# Mutating a helical minibinder against Oryzias interleukin-18

## The starting design

The starting design is a 66-residue minibinder with three helices, modelled against the cytokine interleukin-18 from Oryzias. All structures here are computed, and every statement about binding rests on a predicted score for the interface, not on a measurement.

Target sequence: MSNCWIQSKEQKFLILHNTGTLDVQDLNAEQRQQSECRFNIQYYQNTTRDATKKRPVILYAFKNGQTVAVCCHDEHTICSQPMDLPKNIGETKHKALFYRTKVSTNLYMFESSMYTSRFLAFEPLDNNPCIHKLVLRNKREDEVDEPCQVIVSQM

Starting binder: NKQKKALKLFLARYMALQKLGLDSIELNEIEEEFEREMRREHGFSEQEAENIMDDVWRQALAAAAQ

Folding the sequences together gives this model.
């Protein structure tokens, strides 16, 4: 999927800043058209056991003509990483690889391939709940956890 | 019905293209082209086109696993 917005259930937008920092903010109509909130999803075909419901993906943006992927820094923390997109996925686990599950129209969850049962999620900052961050959050399979629900829509 | 007819059409085309040994980047571009065709030529909404393409992908994957 090319040129999409990635949003929380509260309608805040994921942003990749020129510094490489990711954060989540309310955007007005002009800001929504900027390249900083323009993401892409690369889908992969070549893994696996549960493939009929979980689609392997890399989430990325362009910055200075370079592909920058959304990656797990560790089991809690998300970062951006410049990297080339592989033509095919040979491994089932990678810091940039997520498994996408559809919840409903335009609504998804993204499970880390590296940290099982950890999902991309939006959480308010401790000292400023109007600003959110993108993190990894533990979620049991039978749990409903709205912060782990991600809106993806074409620009 | 209209969605089932589209699924049959695009599934057959997708499976024929997979036989060419395309990589995931090339296949992803084709999926985007199919979704645009679904919207422009078959009158599907954006959500309907995405759902049909997900079904095409799932069925093509299941067929390839045999």
């Amino acid at each position: 999927m090319s040129n999409c917005w990635i949003q929380s259930k509260e309608q805040k937008f994921l942003i990749l800043h020129n510094t490489g920092t990711l954060d989540v903010q309310d955007l007005n109509a002009e800001q929504r058209q900027q390249s900083e909130c323009r993401f892409n999803i690369q889908y992969y075909q070549n893994t696996t056991r549960d493939a009929t419901k979980k689609r392997p993906v890399i989430l990325y943006a362009f910055k200075n003509g370079q592909t920058v992927a959304v990656c797990c820094h560790d089991e809690h923390t998300i970062c951006s990483q410049p990297m080339d997109l592989p033509k095919n996925i040979g491994e089932t686990k990678h810091k940039a690889l997520f498994y996408r599950t559809k919840v409903s129209t335009n609504l998804y969850m993204f499970e880390s391939s590296m940290y099982t049962s950890r999902f991309l999620a939006f959480e308010p900052l401790d000292n400023n709940p109007c600003i959110h961050k993108l993190v990894l959050r533990n979620k049991r399979e039978d749990e409903v956890d709205e912060p782990c629900q991600v809106i993806v829509s074409q620009m | 019905n209209k969605q089932k007819k589209a699924l049959k059409l695009f599934l057959a085309r997708y499976m024929a293209l997979q036989k060419l040994g395309l990589d995931s980047i090339e296949l992803n571009e084709i999926e985007e082209e199919f979704e645009r065709e679904m919207r422009r030529e078959h009158g599907f909404s954006e959500q309907e086109a995405e759902n049909i393409m997900d079904d095409v992908w799932r069925q093509a994957l299941a067929a390839a696993a045999q």

On helix 1, binder Tyr14 hydrogen-bonds to target Gln45. Binder Asp23, Ser24 and Ile25, leading into helix 2, lie against the target loop bearing Lys87 and Asn88. Further along, binder Glu31 forms a salt bridge with target Arg55, and Glu32 reaches the target's N-terminus. On helix 3, binder Asn51 and Asp54 meet target Lys102, Asp54 also pairs with Arg100, and Trp57 and Arg58 rest on target Thr52.

Each variant is compared with its parent, the best design up to that point.

## Leu27Ala

Leu27Ala brings a large predicted loss. In the parent, this helix 2 leucine packs against target Gln45, and with alanine the binder has no reliable placement. A methyl group is probably too short to cover the same surface.

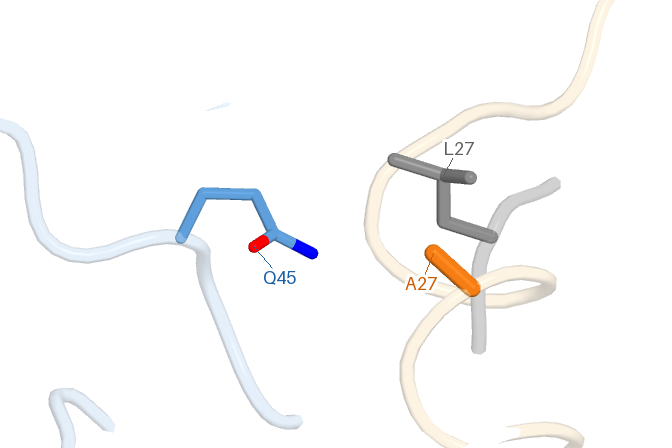
Leu27Ala near target Gln45, with the old side chain gray, the new one orange and target residues blue. Dashes in these pictures mark polar contacts in a single prediction; only those that persist from model to model count as bonds in the text.

## Asp23Ser

With Asp23Ser, predicted affinity falls. The aspartate sits in the loop before helix 2, against target Lys87, and the serine variant gives no trustworthy pose. Serine stays polar but gives up a negative charge, which may matter beside a lysine.

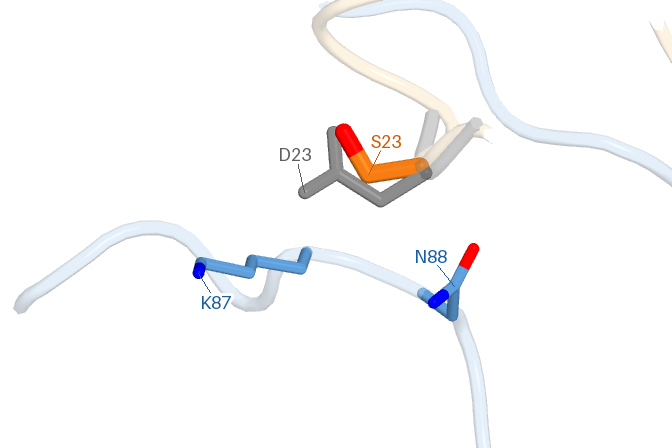
Asp23Ser with target Lys87 and Asn88.

## Gln18Leu and Asp23Trp

Together, Gln18Leu and Asp23Trp come out far behind in the prediction. Binder Gln18, on helix 1, only grazes target Gln45 in the parent, while Asp23 lies against target Lys87. Both polar side chains become hydrophobic, and the complex cannot be modelled with confidence. Either mutation could be responsible.

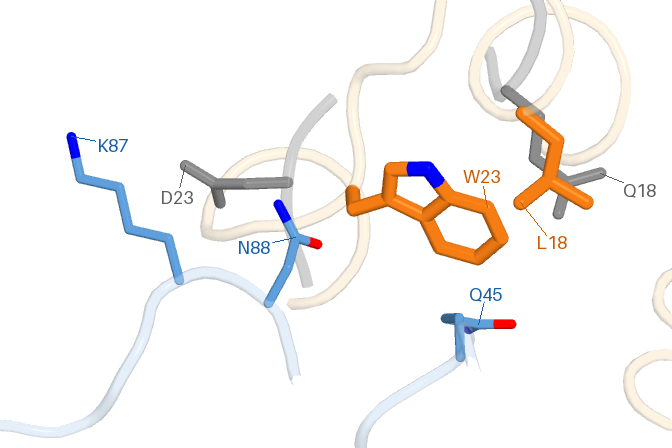
Gln18Leu and Asp23Trp laid onto the parent's pose, with target Gln45, Lys87 and Asn88.

## Ser24Asn and Trp57Tyr

The pair Ser24Asn and Trp57Tyr is inferior by the score. Binder Ser24, at the start of helix 2, packs against target Tyr44 and hydrogen-bonds with Gln42, Lys87 and Asn88, largely through backbone atoms. Binder Trp57 rests on target Thr52 and Arg55. The variant's placement is uncertain, and this comparison alone cannot separate the mutations.

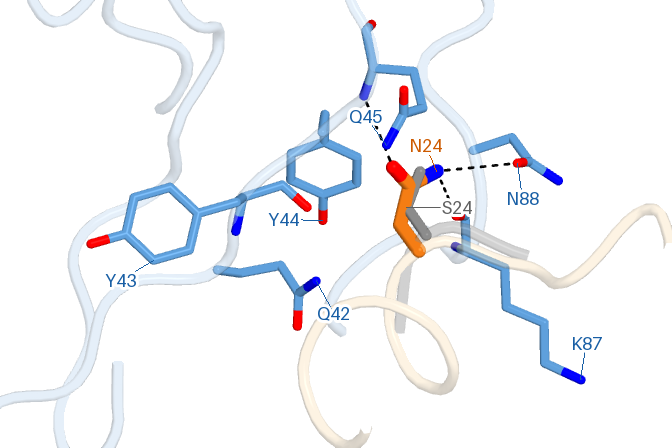
Ser24Asn with target Gln42 to Gln45, Lys87 and Asn88.

## Tyr14His

Predicted affinity drops steeply with Tyr14His. The helix 1 tyrosine hydrogen-bonds to target Gln45, and no dependable pose emerges with histidine. Histidine can also form hydrogen bonds, but its shorter reach may leave it unable to stand in for the hydroxyl.

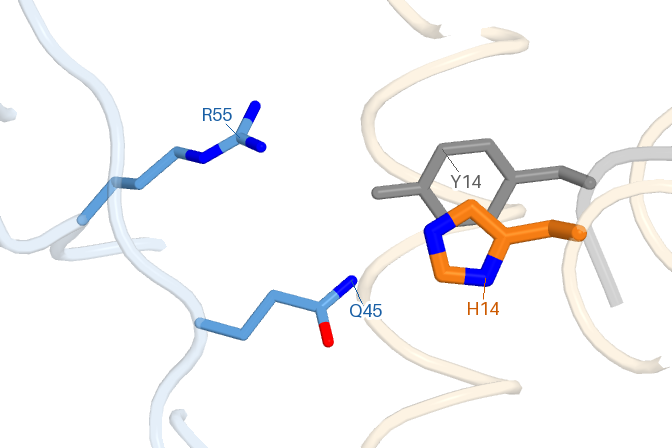
Tyr14His with target Gln45 and Arg55.

## Asp23Thr

Asp23Thr gives a predicted loss. The parent's aspartate lies against target Lys87, whereas the threonine variant has no well-defined position on the target. As with serine, a neutral hydroxyl seems a poor substitute for the carboxylate.

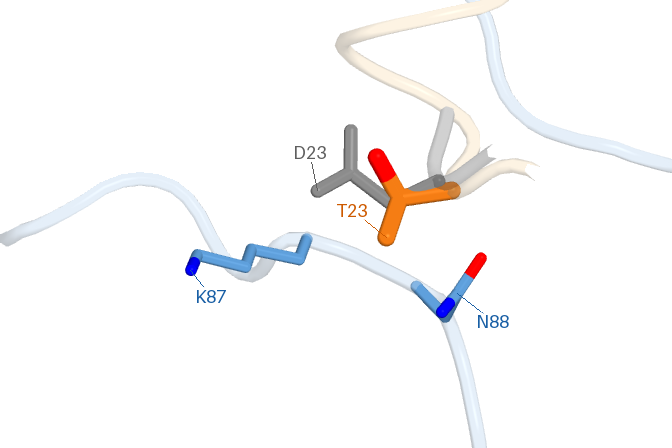
Asp23Thr with target Lys87 and Asn88.

## Trp57Tyr

On its own, Trp57Tyr comes out ahead in the prediction. The tryptophan packed against target Thr52 and Arg55. Tyrosine keeps the Arg55 contact and hydrogen-bonds to both the side chain and backbone of target Asn46, although binder Ser24 loses its backbone bond to target Gln42. A ring tipped with a hydroxyl appears to suit this polar loop.

The result also points to Ser24Asn as the liability in the earlier pair. Tyr57 is carried forward in the new parent.

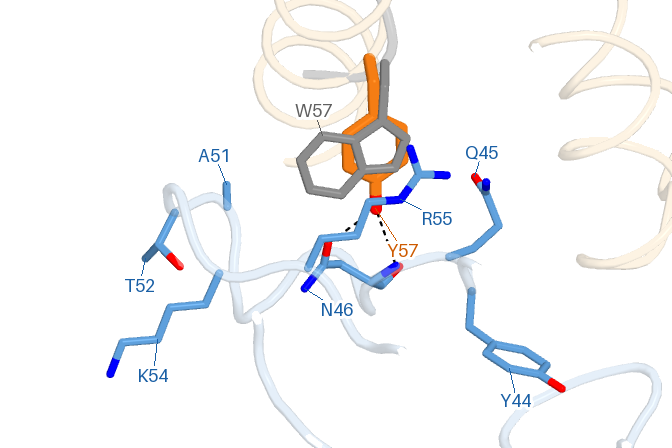
Trp57Tyr with target Asn46, Thr52, Arg55 and their neighbours.

## Asp23His

Asp23His is far inferior by the score. An imidazole replaces the carboxylate beside target Lys87, and the prediction no longer settles on a pose. Every replacement tried here removes the negative charge, which suggests an electrostatic role, though the parent shows packing and no salt bridge.

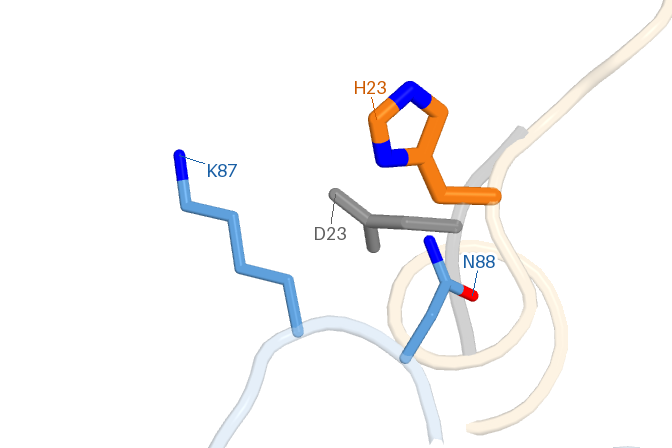
Asp23His laid onto the parent's pose, with target Lys87 and Asn88.

## Leu61Ala

Predicted affinity falls with Leu61Ala. In the current parent, this helix 3 leucine packs against target Asn46, the partner of binder Tyr57. Alanine loses that contact and only brushes target Ala51, probably leaving the loop less well covered.

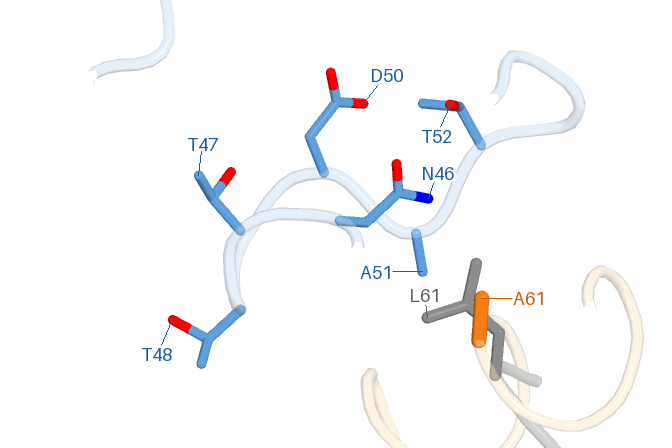
Leu61Ala with target Asn46, Ala51 and nearby loop residues.

## Ser24Val

Ser24Val produces a large predicted loss. The parent's serine packs against target Tyr44 and hydrogen-bonds with Asn88 and the backbones of Gln45 and Lys87. With valine, no credible pose is found. Its branched, nonpolar side chain accepts no hydrogen bonds and may crowd the closely approaching backbones.

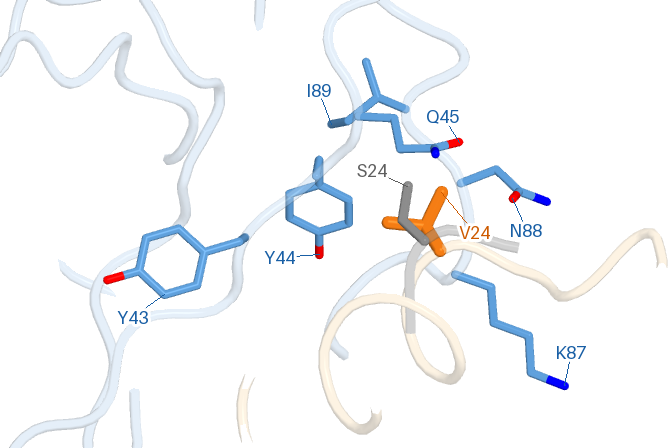
Ser24Val between target Tyr43 to Gln45 and Lys87 to Ile89.

## Leu61Met

Leu61Met comes out behind in the prediction. Methionine packs against target Ala51 in place of Asn46. Binder Arg58 gains contact with target Thr52, but Tyr57 loses its hydrogen bond to the Asn46 side chain. Both substitutions at position 61 give up the Asn46 packing, so leucine's shape seems to matter beyond its hydrophobicity.

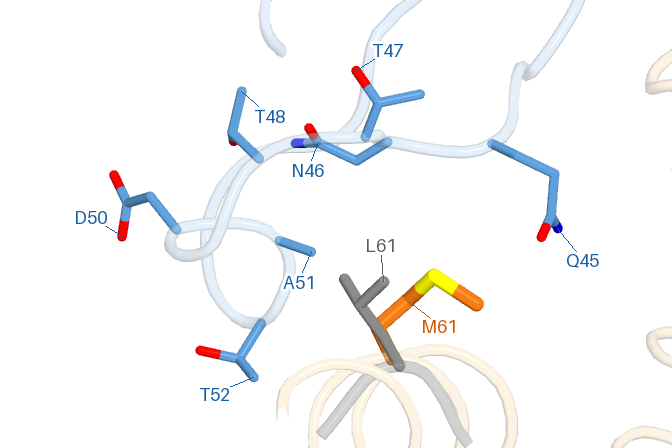
Leu61Met with target Asn46, Ala51, Thr52 and their neighbours.

## Ser24Trp and Glu31Tyr

Combining Ser24Trp with Glu31Tyr lowers predicted affinity sharply. Tryptophan puts a bulky ring where serine bonded to the target loops, and tyrosine cannot make the glutamate's salt bridge with target Arg55. The binder cannot be placed reliably, and either change might account for that.

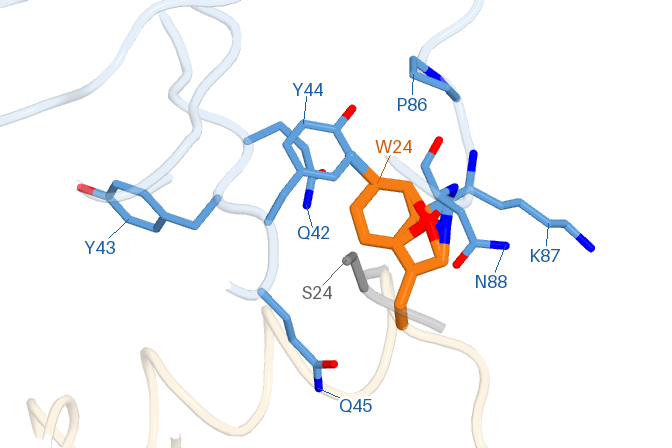
Ser24Trp with target Gln42 to Gln45 and Pro86 to Asn88.

## Ala65Gln

Ala65Gln leaves predicted affinity essentially unchanged. The alanine, near the binder's C-terminus, has no lasting contact with the target. Glutamine hydrogen-bonds to the backbones of target Thr47 and Arg49 and packs against Thr48 and Arg49, while binder Ala62 also meets Arg49. These added contacts do not explain the flat result, and the parent keeps Ala65.

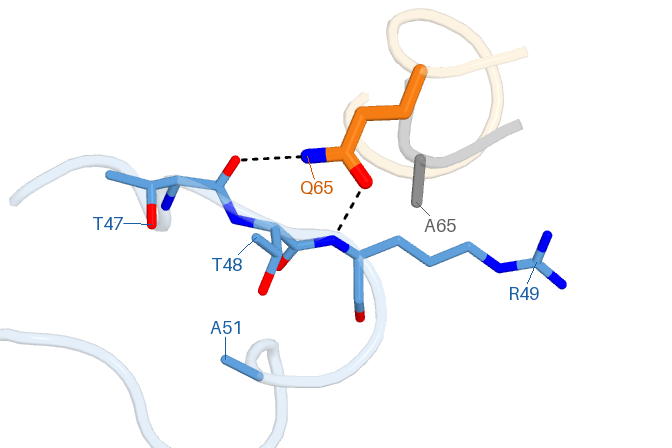
Ala65Gln with target Thr47, Thr48, Arg49 and Ala51.

## Ser24Thr and Ile25Trp

The variant with Ser24Thr and Ile25Trp is much inferior by the score, and its pose is unresolved. Threonine keeps serine's hydroxyl but branches like valine. Tryptophan enlarges a side chain that packed against target Gln42 and Lys87. Crowding at the start of helix 2 is plausible, but neither mutation is tested alone.

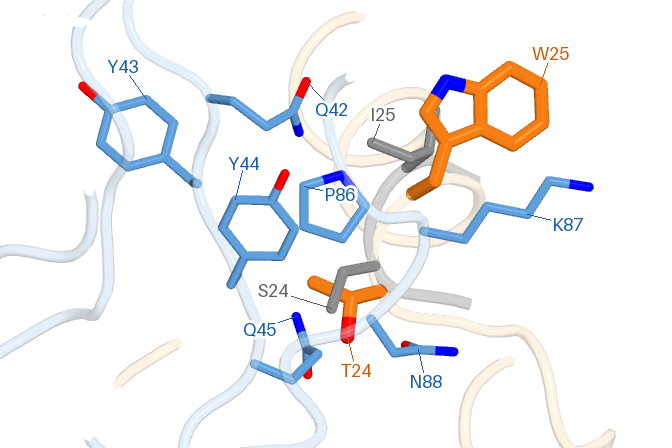
Ser24Thr and Ile25Trp laid onto the parent's pose, with target Gln42 to Gln45 and Pro86 to Asn88.

## Arg58Phe and Ala64Arg

Arg58Phe with Ala64Arg yields a predicted gain. Neither helix 3 position holds a steady contact in the parent. Phe58 now packs against target Lys53 and Lys54, Arg64 lightly touches target Gln45 and Asn46, and binder Glu50 gains a hydrogen bond to target Tyr108.

An aromatic ring can lie along the lysines' hydrocarbon chains, where arginine would bring like charges together. That could explain the gain, but the mutations are not separated. Both pass into the new parent.

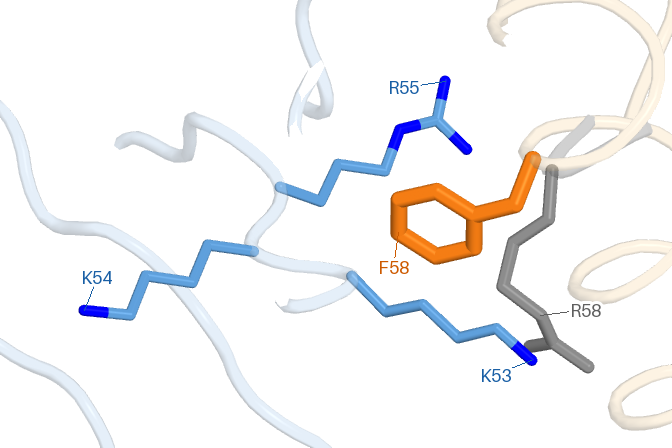
Arg58Phe with target Lys53, Lys54 and Arg55.

## Ser24Asp

Predicted affinity rises with Ser24Asp. Aspartate keeps the serine's packing against target Tyr44, its bond to the Gln45 backbone and its main-chain bonds with Lys87 and Asn88. It gives up the side-chain hydrogen bond to Asn88, but packs against Gln45 and Asn88 and bonds to the backbone of target Ile89.

A carboxylate is a good acceptor for backbone NH groups, and negative charge suits the start of a helix. Charge may be why aspartate gains where the similarly sized asparagine appears to lose, although their parents differ. Asp24 is kept.

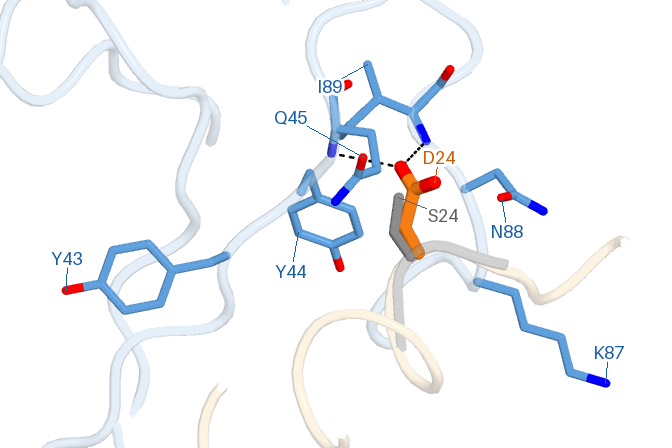
Ser24Asp between target Tyr43 to Gln45 and Lys87 to Ile89.

## The final design

The best design overall carries Ser24Asp, Trp57Tyr, Arg58Phe and Ala64Arg. It comes out far ahead of the start in the prediction, and its interface is modelled with confidence.

Final binder: NKQKKALKLFLARYMALQKLGLDDIELNEIEEEFEREMRREHGFSEQEAENIMDDVYFQALAARAQ

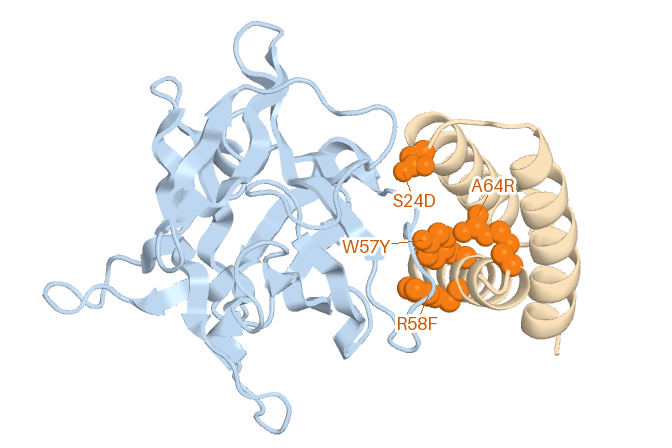
The final complex, with the target pale blue, the binder pale orange and side chains that differ from the start as orange spheres.

## What this target wants from a binder

At the entry to helix 2, the predictions favor aspartate at binder positions 23 and 24, with Ile25 alongside. Asp23 lies against target Lys87, and Asp24 bridges the loops bearing Gln45 and Ile89. Every variant with a neutral replacement at 23 or 24 scores lower, though some include a second mutation.

Around target Gln45 and Asn46, they favor tyrosines at binder positions 14 and 57 for hydrogen bonding, and leucines at 27 and 61 for packing. They argue against histidine at 14, alanine at either leucine and methionine at 61. Extra contacts from position 65 bring no clear predicted benefit.

The target's basic surface is met by binder Glu31 at Arg55, Asp54 at Arg100 and Asn51 at Lys102, although none is tested alone. Beside target Lys53 and Lys54, the predictions favor an aromatic Phe58, with the caveat that it is only ever assessed together with Arg64.